Reshaping a nanobody against a bacterial nitroreductase

The target is a nitroreductase from the Terrabacteria group, possibly a single domain of it: MKPQHADADFGYLTTTGRRSGKPHTVEIWFAVGGDAIYLLSGGGGASDWCRNLEADPVATFRIARTDYPVTGRRITARKEQALARRLVFDKYDPGYGGDLTEWRDTSAPYALDVTL

The starting design is a nanobody: QVQLQESGGGLVQAGGSLRLSCTTSGFTSDINRVSWFRQAPGEEREFVGAIYRYGSSTYYADSVKGRFTISRDNAKNTFYLQMNSLKTEDTAVYYCAARDGDYPGSLSPGEFNYWGQGTQVTVSS

Predicted starting complex, target first:
């Protein structure tokens, strides 16, 4: 994964529609932590991208003009949940101009494991 | 098709209260937030506040914190802006707006895809 992509403002997650079988792409905030890409779902797992990953975890994450093949998962381990929340918050809070603490604490954390 | 329609605007005395409604239809599940903006004559649209469609997360501009409350009724596909302790500087056309994407960070009106027609709020002294 290109190091400079960790600083990009947005990524584009493409999942497979669980009913349609067609690609669904969402613009999303993300943070990189080691070999994983971390997301927070403001919809708390109710968003289409979350439900699509539950049905088929194989997805593509685009940063700039690069598509990364990924496998998505909802984070269940408390230490990894805390890491995901911290990394996403620390990346975006300085430039946001508002208060992200409730969003950080109530959003559902997801990981994308980059596959090789 | 994504549609938003504001209602509930009107004339109110300073110190009074008013409730605006934003009725929505055609939202995809990738639209997770509804935002309120306002525009006074001769000024740019300014962010007022936002709410997620699910959960309890809300965000407010400093100028309205403690006076305005955003809520929702998912059964009616309707979002509300409760405005209390109104001031003459709250006079504006109020808009609800939405965008594609799952992140809280869009406070700029130029980043929004879908807009209502607006409802006039006039606060008299």
């Amino acid at each position: 994964m290109k190091p400079q992509h960790a600083d990009a403002d947005f990524g584009y997650l493409t999942t497979t529609g669980r009913r349609s079988g067609k690609p669904h792409t969402v613009e999303i905030w993300f943070a990189v932590g080691g070999d994983a890409i971390y997301l927070l779902s403001g919809g708390g797992g109710a968003s289409d991208w979350c439900r699509n990953l539950e049905a088929d975890p194989v997805a593509t994450f685009r940063i700039a003009r690069t598509d990364y093949p990924v496998t998505g998962r909802r984070i269940t381990a408390r230490k990894e949940q805390a890491l995901a929340r911290r990394l996403v918050f620390d990346k975006y809070d300085p430039g946001y101009g508002g208060d992200l603490t409730e969003w950080r604490d109530t959003s559902a954390p997801y990981a994308l494991d980059v596959t090789l | 098709q994504v549609q938003l329609q504001e209602s509930g605007g009107g004339l109110v005395q300073a110190g009074g209260s008013l409730r605006l409604s934003c009725t929505t239809s055609g939202f995809t599940s990738d639209i997770n937030r509804v935002s309120w903006f306002r525009q006074a004559p001769g000024e740019e649209r300014e962010f007022v506040g936002a709410i997620y469609r699910y959960g309890s997360s809300t965000y407010y501009a400093d100028s309205v914190k403690g006076r305005f409350t955003i809520s929702r009724d998912n059964a009616k596909n309707t979002f509300y802006l409760q405005m209390n302790s109104l001031k003459t500087e709250d006079t504006a056309v109020y808009y609800c707006a939405a965008r594609d994407g799952d992140y809280p960070g869009s406070l700029s009106p130029g980043e929004f895809n879908y807009w209502g027609q607006g409802t006039q709020v006039t606060v008299s002294s």

Every structure and binding outcome here is a prediction, with no experimental measurement behind it. Residues are numbered sequentially along each chain, not by an antibody scheme. The starting design has no reliably modelled position on the target, so it offers no contacts to read. It serves as the current lead until a mutant outperforms it.

1. This mutant combines S to T at position 56 in CDR2 with R to Y at position 99 and D to R at position 102 in CDR3. Predicted affinity for the target worsens. CDR3 loses a positive charge at one site and reverses a negative charge at another, but neither design settles on the target, so contacts cannot explain the result. The starting design stays.

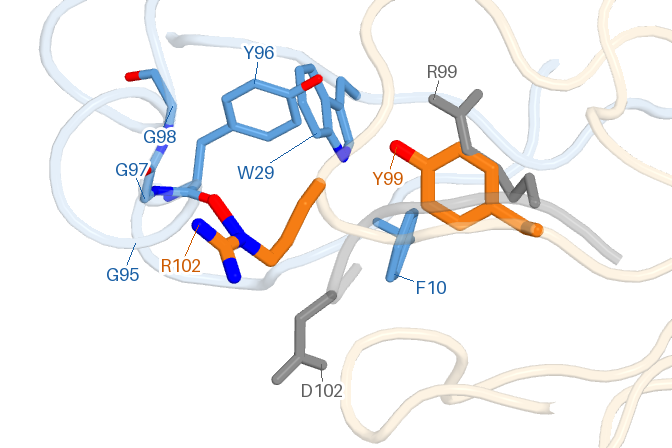
D to R at position 102 and R to Y at position 99 near target F10, W29 and Y96, with the old binder overlaid on the new pose, old side chains gray, new ones orange and target residues blue. Each close-up shows one of several predicted models, with close polar atoms joined by dashes; the text counts only contacts that most of the models share.

2. After P to F at position 104 and G to L at position 105, the binder is expected to bind more loosely. Proline and glycine often shape turns, so two bulky hydrophobic replacements may disturb CDR3, though no dependable pose is available to confirm this. Neither substitution is kept.

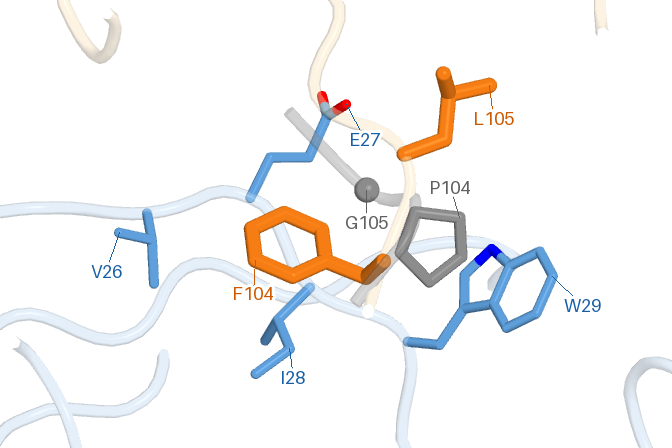
P to F at position 104 and G to L at position 105 near target V26 through W29, with the old binder overlaid on the new pose.

3. With N to M at position 32 and G to M at position 105, the binder is predicted to grip the target worse. Flexible, nonpolar side chains in CDR1 and CDR3 leave its placement uncertain, and their effects cannot be separated. The starting design remains the current lead.

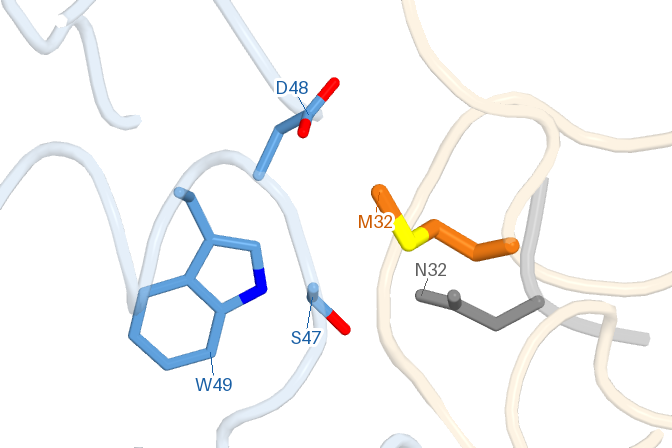
N to M at position 32, with target S47, D48 and W49.

4. Substituting R to G at position 99 and Y to R at position 103 within CDR3 disfavors predicted binding. The loop gains flexibility, loses an aromatic ring and has a positive charge relocated. There are still no trustworthy contacts to interpret, and both substitutions are dropped.

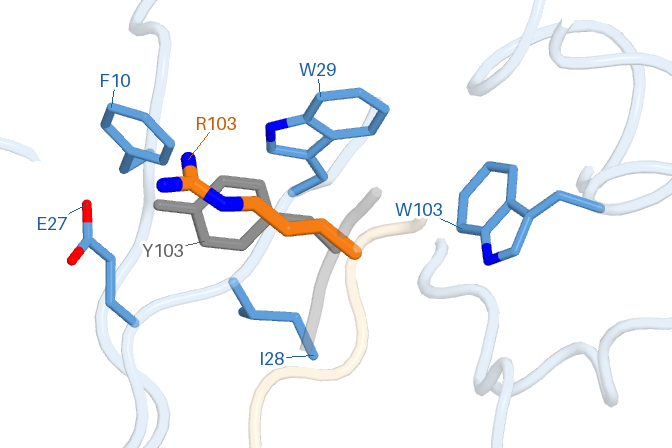
Y to R at position 103, with target F10, E27 and W29.

5. This mutant carries R to L at position 33 in CDR1 and Y to F at position 52 in CDR2. Predicted affinity improves. The binder now takes a defined position, with its F52 against target G42 and W103, while its L33 makes no consistent contact. Removing a hydroxyl may suit the tryptophan surface, and removing a charge may help indirectly, but neither is tested alone. The mutant becomes the current lead.

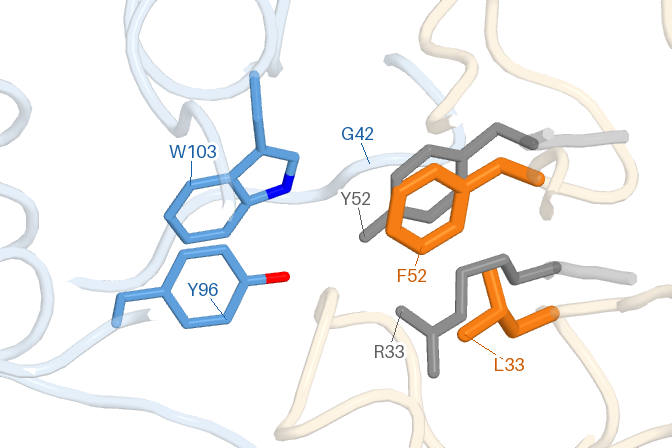
Y to F at position 52 and R to L at position 33, with target G42, Y96 and W103.

6. After Y to I at position 103, the binder is expected to bind more loosely. In the current lead, this CDR3 tyrosine lies against target F10, E27, I28 and W29 and hydrogen bonds to E27. With isoleucine, the pose becomes uncertain. A short, branched side chain probably cannot cover this partly aromatic patch as the ring does. The tyrosine stays.

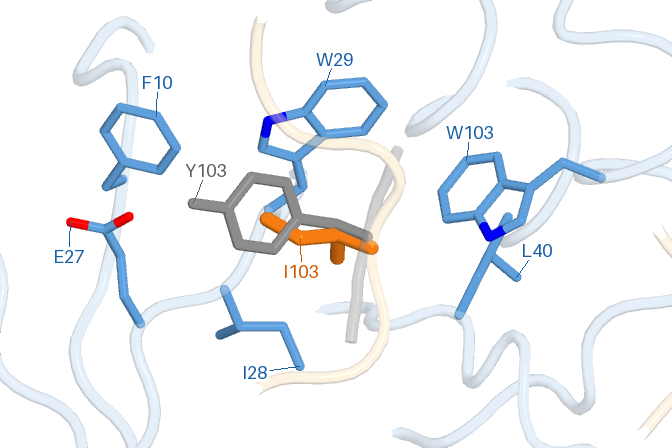
Y to I at position 103, with target F10, E27, I28 and W29.

7. With Y to L at position 103, the modelled grip on the target is worse. Leucine branches farther from the backbone than isoleucine, yet the binder again loses its defined placement. Hydrophobicity alone seems insufficient beside target F10 and W29, and the current lead is unchanged.

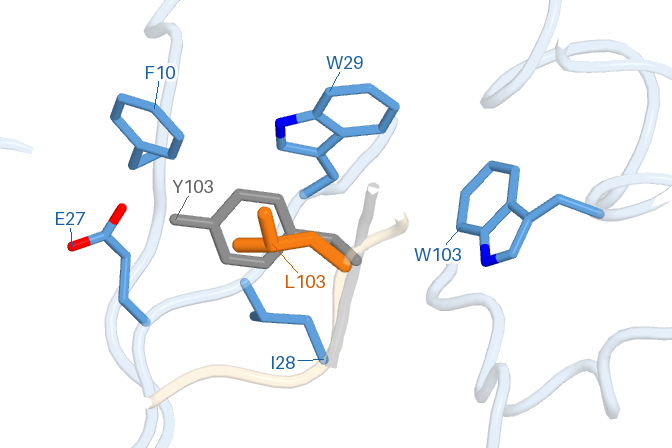
Y to L at position 103, with target F10, E27, I28 and W29.

8. Introducing S to R at position 29 in CDR1 and G to K at position 55 in CDR2 disfavors computed binding. Binder S29 hydrogen bonds to target H24 and D48, while binder G55 only grazes target G42 and G43. The mutant has no reliable pose. Long, positive side chains may crowd sites that accommodate small ones, even with an aspartate nearby. Either substitution could be responsible, and neither is kept.

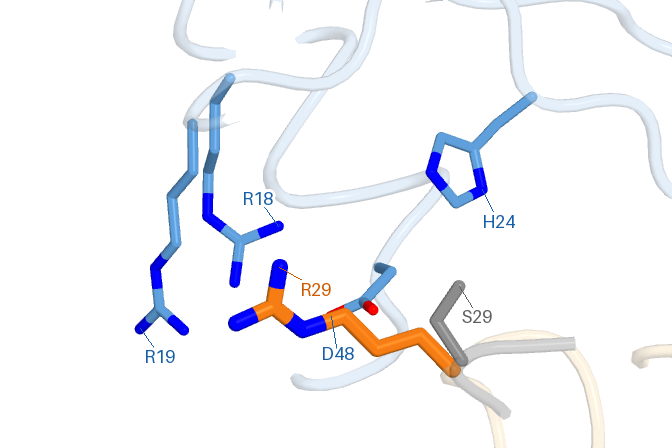
S to R at position 29 near target R18, R19, H24 and D48, with the mutant overlaid on the earlier pose.

9. This mutant pairs Y to R at position 103 with G to I at position 105. Predicted affinity worsens sharply. The current lead uses its Y103 ring against target F10 and W29, and its G105 backbone to hydrogen bond with target Y96. The mutant cannot be placed with confidence, perhaps because it lacks the ring or because isoleucine restricts the backbone. It is set aside.

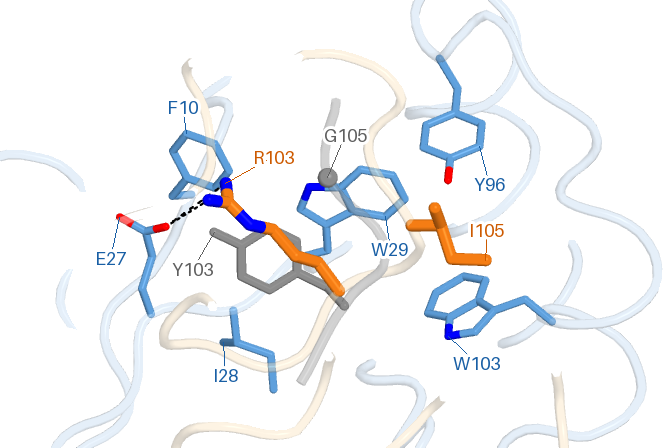
Y to R at position 103 and G to I at position 105, with target F10, E27, W29 and Y96.

10. After D to T at position 102 and Y to W at position 103, the binder is expected to bind far more loosely. Binder D102 hydrogen bonds to target S41, S47 and W49 and to the backbone of target G42 and G43. Neutral threonine is unlikely to reproduce that network, and tryptophan may be too large for the tyrosine's site. The pose becomes uncertain, leaving the cause unresolved, and both original residues stay.

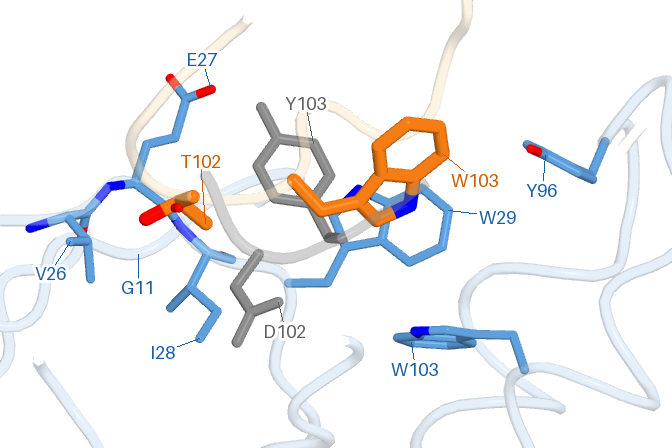
D to T at position 102 and Y to W at position 103 near target V26 through W29, with the mutant overlaid on the earlier pose.

11. With N to Y at position 32, D to T at position 100 and S to K at position 106, the binder is predicted to grip the target better. Where binder N32 only brushes target S47, tyrosine rests against target V26, S47 and W49 and hydrogen bonds to the W49 backbone. Binder position 100 has no stable contact before or after, and K106 lightly meets target G95 as well as Y96. Binder D102 also shifts its packing from target S41 to I28. The larger ring at position 32 is a plausible contributor, but it is not isolated. All three substitutions enter the current lead.

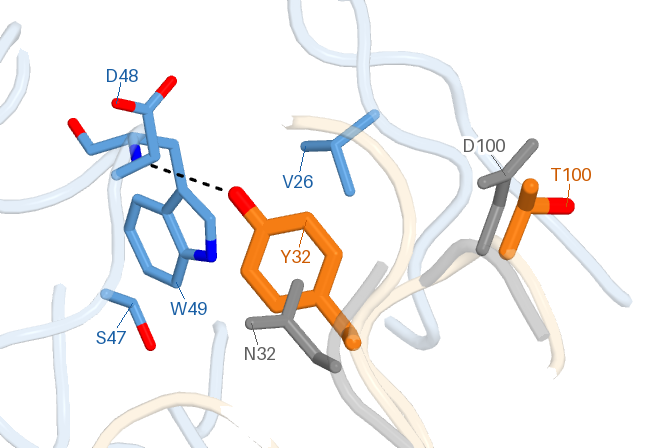
N to Y at position 32 and D to T at position 100, with target V26, S47, D48 and W49.

12. Substituting L to F at position 107 and F to M at position 112 within CDR3 favors predicted binding. Their own contacts explain little: position 107 still just skims target Y96, and position 112 still has no lasting contact. Elsewhere, binder S29 gains packing against target H24, and binder K106 gains a hydrogen bond to the target Y96 backbone. Binder Y32 loses its packing with target S47, as does binder F52 with target G42 and W103. This suggests an indirect adjustment of the fit. Both substitutions carry forward.

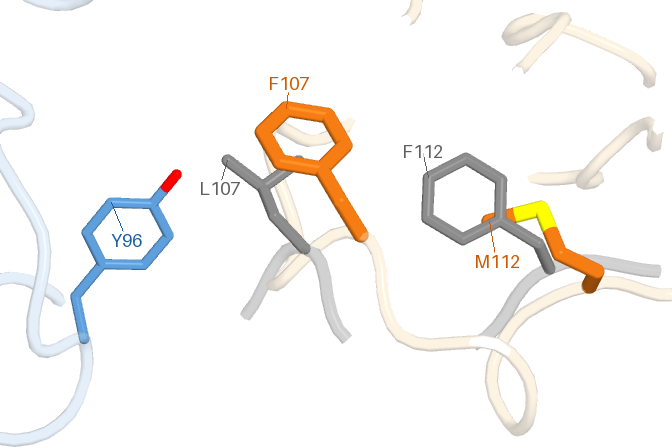
L to F at position 107 and F to M at position 112, with target Y96.

13. This mutant makes one substitution, S to R at position 57 in CDR2. Predicted affinity improves. The serine scarcely reaches target G42, whereas arginine lies against target W103 and hydrogen bonds to target T106. Its length probably bridges the gap to this helix, and its flat, positive end suits an aromatic neighbor while donating hydrogen bonds. R57 joins the current lead.

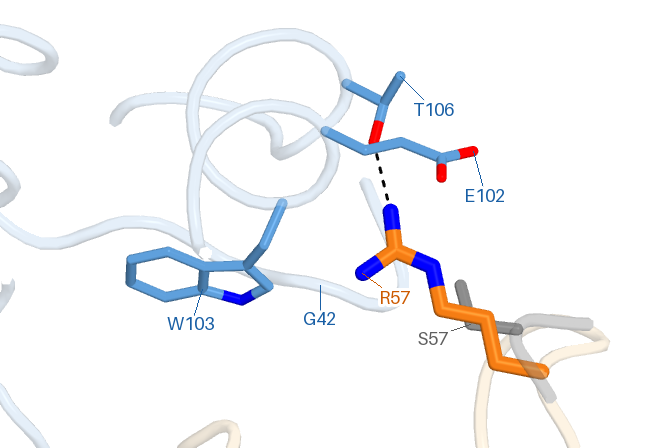
S to R at position 57, with target G42, E102, W103 and T106.

14. After Y to R at position 103, now on its own, the binder is expected to bind far more loosely. Arginine retains contact with target F10 and W29 and even forms a salt bridge to target E27. However, binder Y32 loses its hydrogen bond to the target W49 backbone while regaining packing with target S47. Binder Y54 also loses packing with target D48, and binder K106 with target Y96. The new charge pair apparently cannot repay the missing ring and the disturbed contacts. Tyrosine is retained.

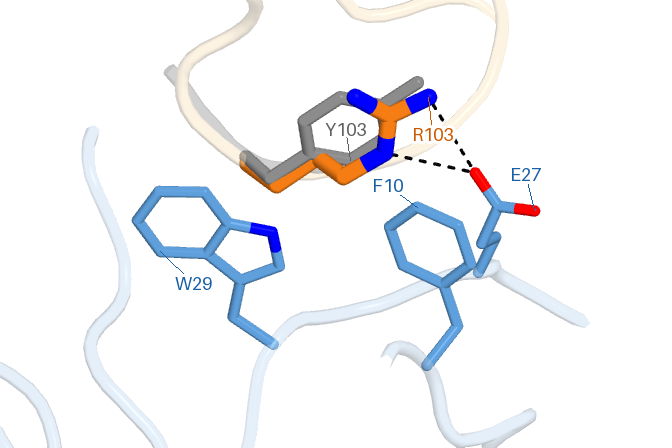
Y to R at position 103, with target F10, E27 and W29.

15. With D to I at position 102, the modelled grip is far worse. In the current lead, the aspartate forms a backbone-to-backbone hydrogen bond with target E27, sits against target I28 and hydrogen bonds to target W49. Isoleucine leaves no dependable pose. Its branched, nonpolar side chain cannot accept hydrogen bonds, which this site appears to need. The aspartate stays.

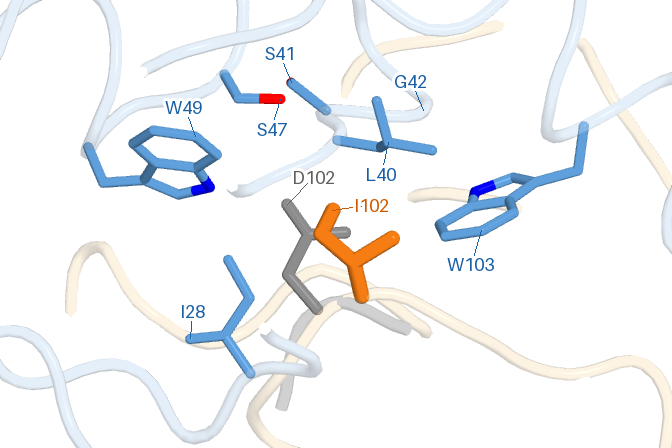
D to I at position 102 near target I28, S41, S47 and W49, with the mutant overlaid on the earlier pose.

16. Substituting F to Y at position 27 within CDR1 has a roughly neutral influence on predicted binding. The phenylalanine has no persistent contact, while tyrosine leans against target H24. That added contact evidently brings little net benefit, and the current lead keeps its F27.

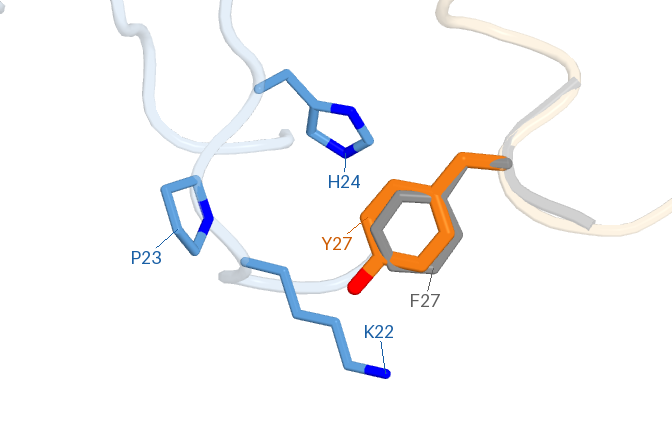
F to Y at position 27, with target K22, P23 and H24.

The best design overall is mutant 13: QVQLQESGGGLVQAGGSLRLSCTTSGFTSDIYLVSWFRQAPGEEREFVGAIFRYGSRTYYADSVKGRFTISRDNAKNTFYLQMNSLKTEDTAVYYCAARTGDYPGKFSPGEMNYWGQGTQVTVSS

It carries Y32, L33, F52, R57, T100, K106, F107 and M112. It is predicted to bind far better than the starting design, and its interface is modelled with confidence.

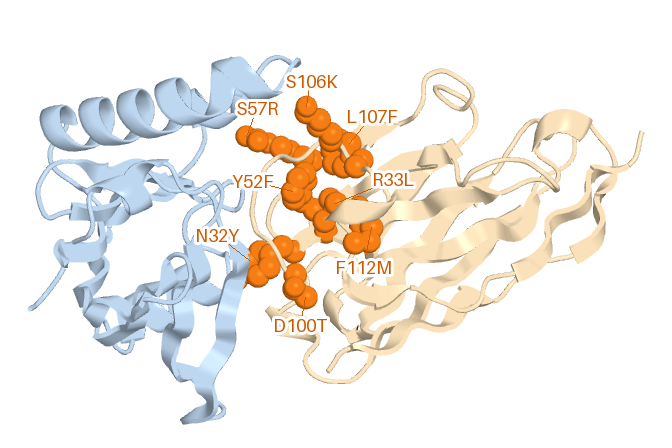
The whole final complex, with the target pale blue, the binder pale orange and side chains that differ from the start as orange spheres.

The predictions favor an interface built around binder positions 102 to 106. Position 102 wants a small hydrogen bond acceptor, aspartate, beside target I28 and W49, and position 103 wants tyrosine against target F10 and W29. Binder P104 nestles among target W29, Y96, L100 and W103, and the binder G105 backbone bonds to target Y96. Both look worth preserving, although they are only replaced in combinations. Binder K106 lies along target Y96 and hydrogen bonds to the backbone of target G95 and Y96.

Around this core, the predictions favor arginine at binder position 57, reaching target W103 and T106, the only gain traced to a single substitution. Aromatic side chains cover another patch, with binder Y32 on target V26 and W49 and binder Y54 on target A46, S47 and D48. Binder D30 hydrogen bonds to target H24 but sits near the like charge of target D48, a possible weakness that remains untested. The predictions argue against isoleucine at binder position 102, against aliphatic or positive replacements at 103 and, less directly, against bulk at 104 and 105 or long positive side chains at 29 and 55 together.